The target was a phosphoesterase from Bacillota. The binding site lay mostly on its loops, where aromatic side chains sat among polar and charged ones, and extended onto nearby helices.

Target sequence: MKVLVISDSHGAVFESHINEIKTHGDYDILIHCGDKYNDAQKFADKLNINTVYQVPGNCDYNVIEKGIIFKEIMGRNVLITHGHIHNVKYNLDALKKFAEENNADVVLFGHTHDQLTEYMDKTLFFNPGSTIFPRKGNGSYGILEFTDNDIKCSVMTLEN

Starting minibinder, 93 residues: GFLKRRNAKAIIKKAQSIIDDIKKSGGKIDYDALKKLAKAIKDMLDKVDFEEDDADDIFAKAEAIEIFVKHGETDADTAITILESLQEALENA

A model of the two together, with the target as the first chain:
Amino acid sequence: MKVLVISDSHGAVFESHINEIKTHGDYDILIHCGDKYNDAQKFADKLNINTVYQVPGNCDYNVIEKGIIFKEIMGRNVLITHGHIHNVKYNLDALKKFAEENNADVVLFGHTHDQLTEYMDKTLFFNPGSTIFPRKGNGSYGILEFTDNDIKCSVMTLEN
Amino acid sequence: GFLKRRNAKAIIKKAQSIIDDIKKSGGKIDYDALKKLAKAIKDMLDKVDFEEDDADDIFAKAEAIEIFVKHGETDADTAITILESLQEALENA
């Protein structure tokens, strides 16, 4: 099961980025970790992805949908949140504790605009970075391939 | 504070003028106006104190505008979406 993970796109759903993302084939699920909530459906429509999971970020001022959601993907409990609720710009301690308390196998988040792929104990923490790249490095997105046995993580760069 | 609100309102007004021009022209993009707006935003962030999350989000909008210009993006709806998102971020800062 191939999962596209995007975060912190800030209203910018560029055709150039869509074309780059398409080069990796089709995707079964889009996950958008917030900033901006409504970007998720725009990406999904242009990429022809029918299953979309999304959360609001700190920039999503009028979004009443839940800021923390859990989804089952290939038998894994996947925690999806923007990260601002757990102060991830400070450190990951609060988010790690919350994930442990809720038996998350995977934590997908954003907010920091910093890419992360790290196992903390048995839990995978993944941040795709920002597609826009406001202060450091290249714009980026994530591809997670779930199988029965493992999760293959890739962070892909975008030309900005 | 007074300085933050005054500068934010000036940027909001500039963004609205660009949105209005796009709509009046049937979707034509003034890339020079967008480039000047992105510079004005970054200049404001250098001299006016915003909370860290607000500053980061406003800066991201300026980056999105610069990338729009650099790539020669032509989609008027995307330009307007970015500009309206900037206005919203400034209104809530």

The binder engaged this site through helices 3 and 4 and the loop between them. Nothing was measured: all structures and outcomes came from computational prediction. Each design was built from and compared with the incumbent, the best design so far. Residues belong to the binder unless assigned to the target.

## Design 1: E73→M

Loop residue E73 rested against target F14 and hydrogen-bonded to target S16. Methionine lowered predicted affinity. It touched target F14 and F133 in a different pose, suggesting that the lost hydrogen bond had helped position the binder.

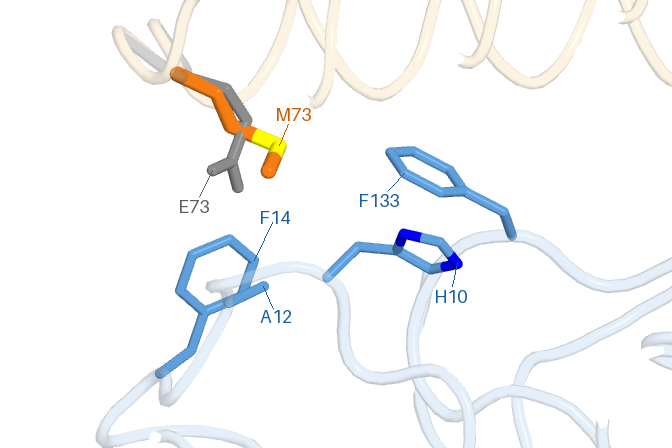
E73→M near target F14 and F133, with the old binder overlaid on the new pose (old side chain gray, new orange, target blue). Dashes in these pictures mark polar contacts in a single prediction; a bond that most other predictions lack is treated as absent in the text.

## Design 2: F68→G and I82→V

F68 in helix 3 and I82 in helix 4 both contacted target F14, and I82 also met target A12. Predicted affinity fell. G68 only grazed target F14, and V82 kept just target A12. Thinner hydrophobic cover probably mattered, although neither replacement was tested alone.

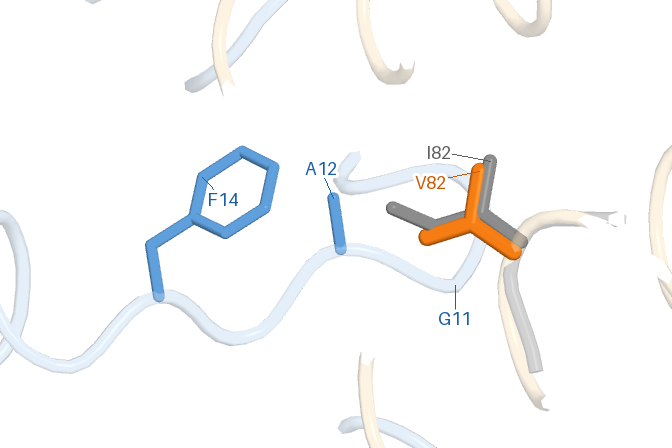
I82→V beside target G11, A12 and F14.

## Design 3: D56→H and K70→L

In helix 3, D56 formed salt bridges with target K89 and R135, while K70 hydrogen-bonded to the backbone of target N160. Predicted affinity was far lower, and the binder could not be placed reliably. Removing both polar attachments was a plausible cause.

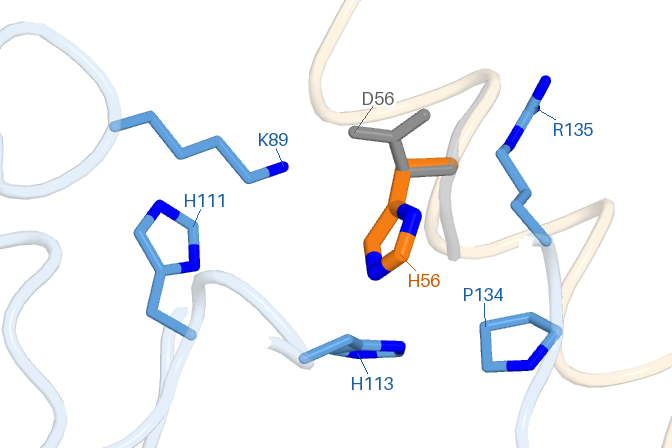
D56→H, overlaid on the earlier pose, near target K89 and R135.

## Design 4: N92→H

N92, in helix 4, lay against target Y61. Histidine left predicted affinity essentially unchanged and was not kept. It met the same tyrosine, apparently gaining nothing from its ring.

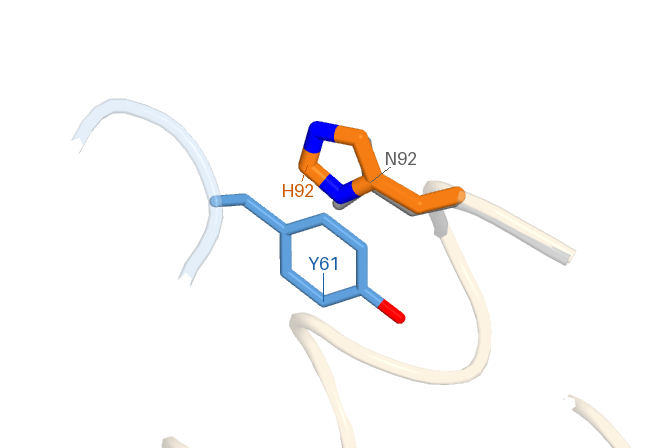
N92→H beside target Y61.

## Design 5: A55→V and F59→H

Neither of these helix 3 residues touched the target consistently. Replacing them lowered predicted affinity sharply. The new side chains made no lasting contact either, but the pose shifted, and D53 and D56 lost their salt bridges to target K89. The effect seemed indirect and could not be assigned to either replacement.

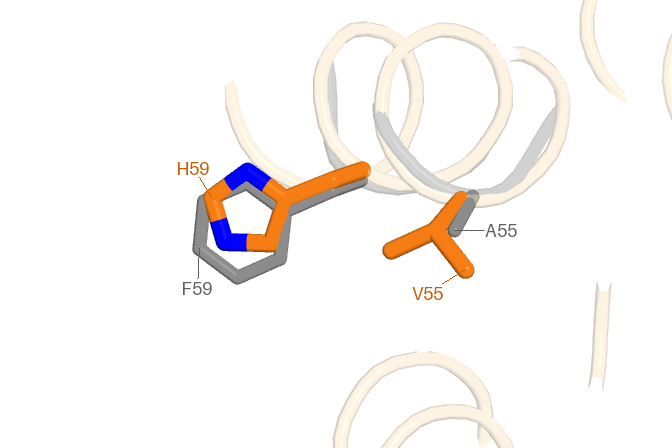
A55→V and F59→H, with the old binder overlaid on the new pose.

## Design 6: I67→V

I67, in helix 3, nestled against target F14, I132 and N160. Predicted affinity was about the same with valine, and the incumbent stayed. V67 reached all three partners, so a slightly smaller branched side chain appeared sufficient.

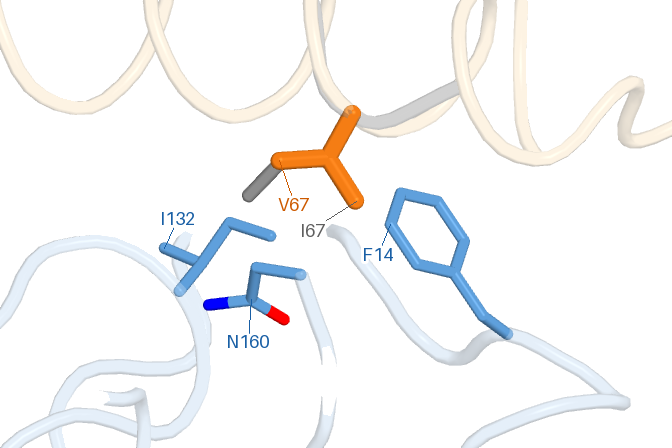
I67→V among target F14, I132 and N160.

## Design 7: S85→P

S85, in helix 4, only brushed target H10 and K36. Proline gave much lower predicted affinity. It made no persistent contact, A60 left target H10, and D57 lost its hydrogen bond to target N58. Lacking a backbone amide hydrogen, proline may have distorted the helix.

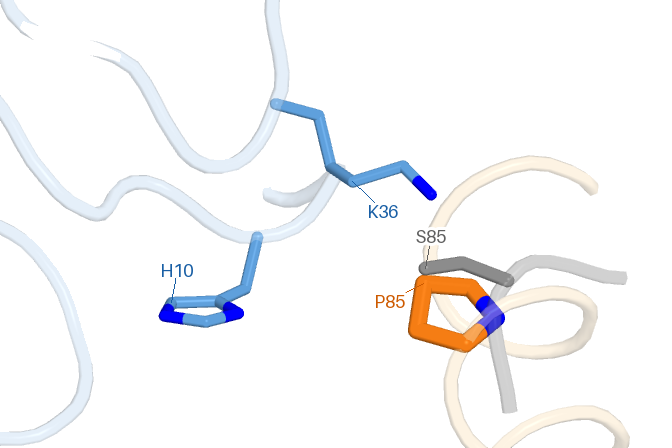
S85→P near target H10 and K36.

## Design 8: D57→N and K61→Q

In helix 3, D57 touched target H10 and C59 and hydrogen-bonded to target N58, but sat near the negatively charged target D35. K61 hydrogen-bonded to target H10. Predicted affinity rose, and this design became the incumbent.

N57 hydrogen-bonded to target H10 and Y61 and still touched target C59, while Q61 bonded to the backbone of target H10. The neutral amide at 57 plausibly relieved charge repulsion, but the two contributions were not separated.

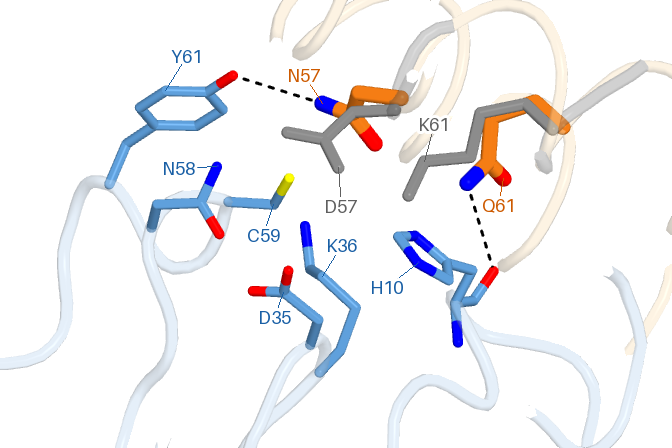
D57→N and K61→Q with target H10, D35, N58, C59 and Y61.

## Design 9: A64→K and I67→E

In helix 3, A64 lightly touched target A12 and F14, and I67 met target F14, I132 and N160. Predicted affinity dropped steeply, and no dependable pose emerged. This largely hydrophobic patch probably accommodated the added charges poorly.

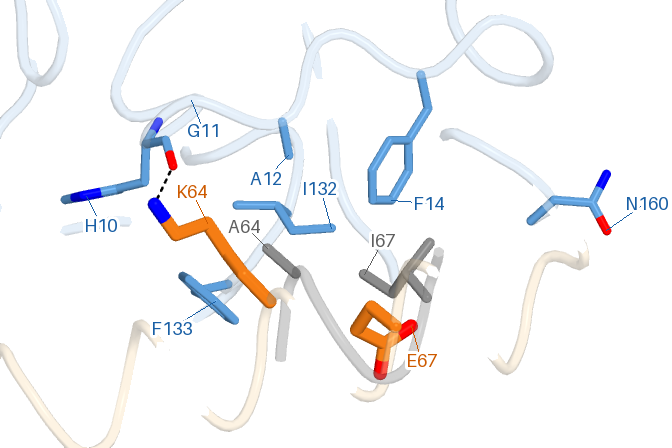
A64→K and I67→E near target A12, F14, I132 and N160.

## Design 10: Q61→L and I67→L

Q61 bonded to the backbone of target H10, while I67 contacted target F14, I132 and N160. The leucine pair had lower predicted affinity. L67 kept its partners, whereas L61 touched target H10 without a hydrogen bond. The links from D56 to target R135 and from N57 to target Y61 also disappeared. These polar losses may explain the decline, though altered shape at 67 could have contributed.

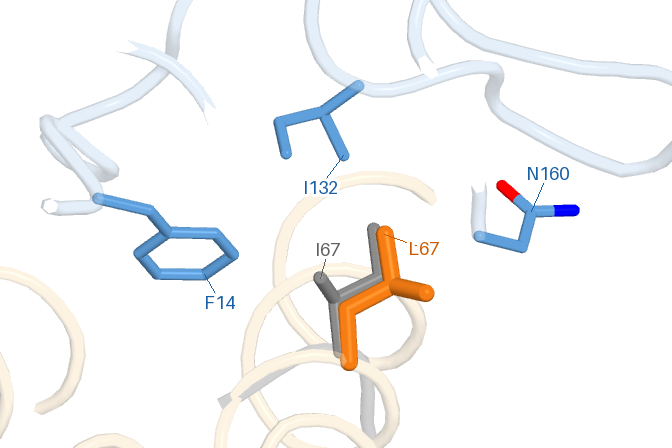
I67→L among target F14, I132 and N160.

## Design 11: K70→R and I82→Y

In this incumbent, K70 scarcely reached target N160, and I82 lay against target A12 and F14. A large fall in predicted affinity followed. R70 bonded to the backbone of target N160 and Y82 kept both partners, but F68 lost target F14 and E63 lost target F133. The bulkier tyrosine may have crowded the interface, although it was not tested alone.

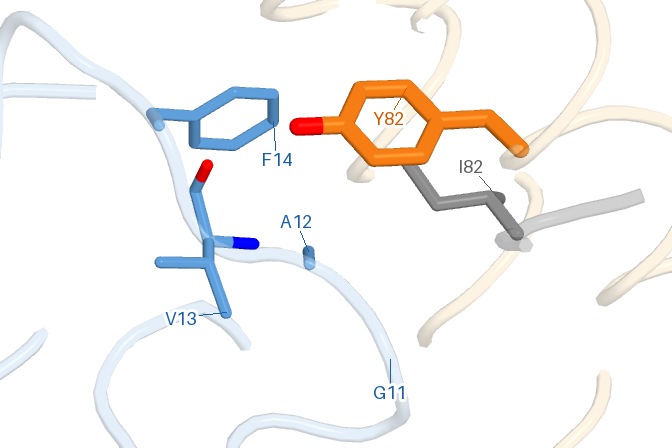
I82→Y beside target A12, V13 and F14.

## Design 12: A60→Y

A60, in helix 3, sat against target H10 and F133. With tyrosine, predicted affinity was far lower. Y60 additionally reached target H113, but the salt bridges from D53 and D56 to target K89, and from D56 to target R135, were lost. The ring probably needed more room than the site offered.

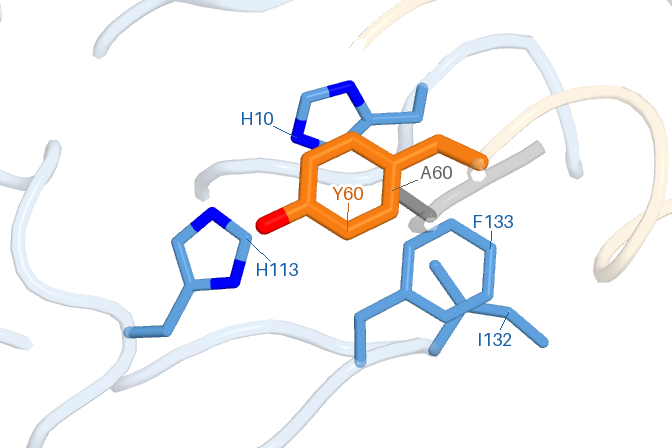
A60→Y among target H10, H113 and F133.

## Design 13: A60→M and I67→V

A60 contacted target H10 and F133, and I67 contacted target F14, I132 and N160. Together the replacements greatly lowered predicted affinity. M60 kept its partners, V67 lost target N160, and the D53 and D56 salt bridges broke again. Since valine alone had been tolerated in the starting design, methionine was the likelier cause.

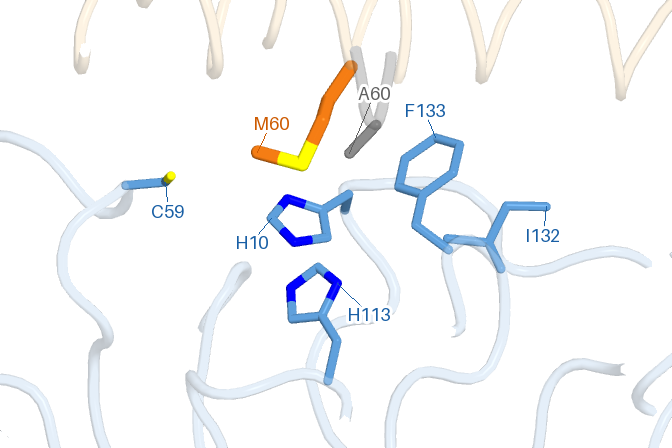
A60→M near target H10, C59 and F133.

## Design 14: A60→M

Here only the alanine facing target H10 and F133 was replaced. Predicted affinity was again far lower, so methionine sufficed for the loss. M60 retained both contacts, yet the same salt bridges disappeared. As with tyrosine, extra bulk seemed to keep helix 3 from seating closely.

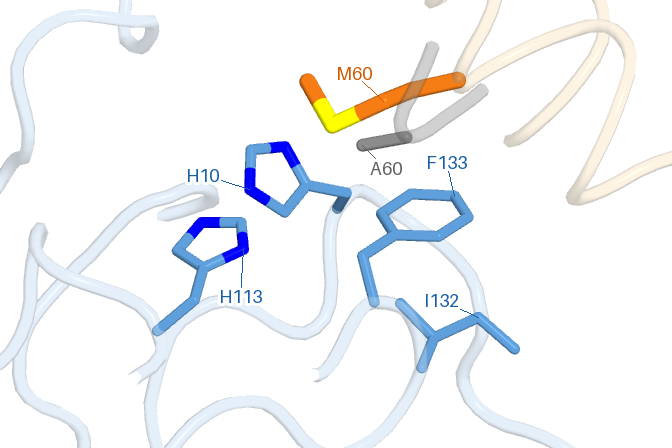
A60→M among target H10, H113, I132 and F133.

## Design 15: F59→E

In the incumbent, F59 of helix 3 leaned on target F133. Glutamate gave higher predicted affinity and was carried forward. E59 touched the same residue, so the contacts did not explain the gain.

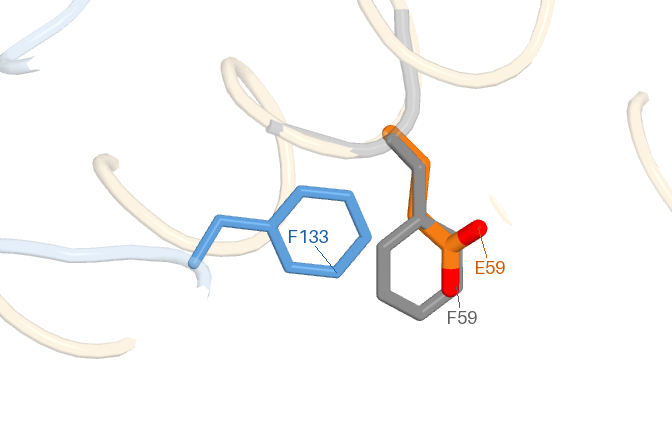
F59→E beside target F133.

## Design 16: N92→F

N92 still rested against target Y61. Predicted affinity hardly moved with phenylalanine, and the incumbent was retained. Like histidine, F92 preserved the contact, suggesting that a ring offered no advantage here.

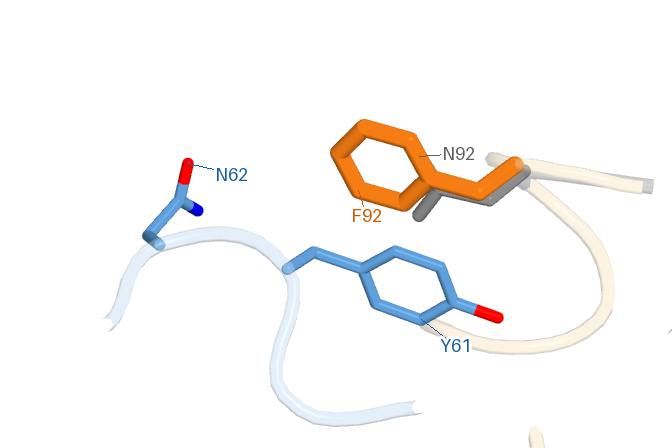
N92→F near target Y61 and N62.

## Final design and target preferences

Design 15 was the best overall, carrying D57→N, F59→E and K61→Q. Its interface was confidently modelled, and its predicted affinity was higher than that of the starting design.

Final sequence: GFLKRRNAKAIIKKAQSIIDDIKKSGGKIDYDALKKLAKAIKDMLDKVDFEEDDADNIEAQAEAIEIFVKHGETDADTAITILESLQEALENA

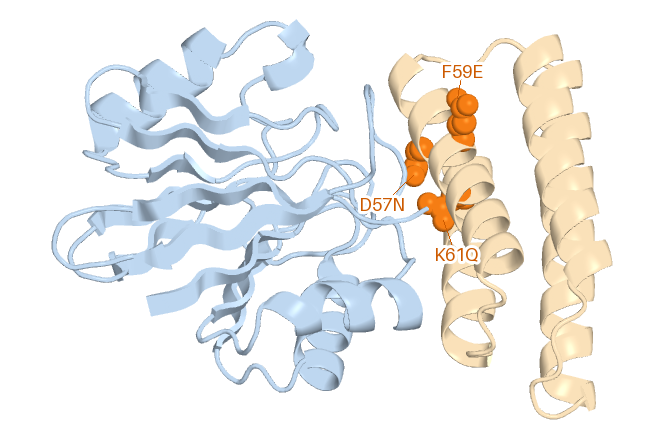
The final complex, with the target pale blue, the binder pale orange and the replaced side chains as orange spheres.

The predictions favored hydrophobic cover around target F14, supplied by I67, F68 and I82 alongside T78, with valine tolerated at 67. Polar contacts surrounded it: acidic D53 and D56 paired with target K89, E88 paired with target K36, H71 and E73 hydrogen-bonded to target S16, and K70 bonded to target N160. Near target H10 and F133, the preferred side chains were a small alanine at 60, glutamate at 59, and neutral amides at 57 and 61, tested as a pair. Rings at 92 added nothing.

The predictions disfavored bulk at 60, proline at 85 and methionine at 73. Paired replacements also argued, less specifically, against adding charge at 64 and 67, shrinking 68 and 82, enlarging 82, or removing the polar contacts at 56, 61 and 70.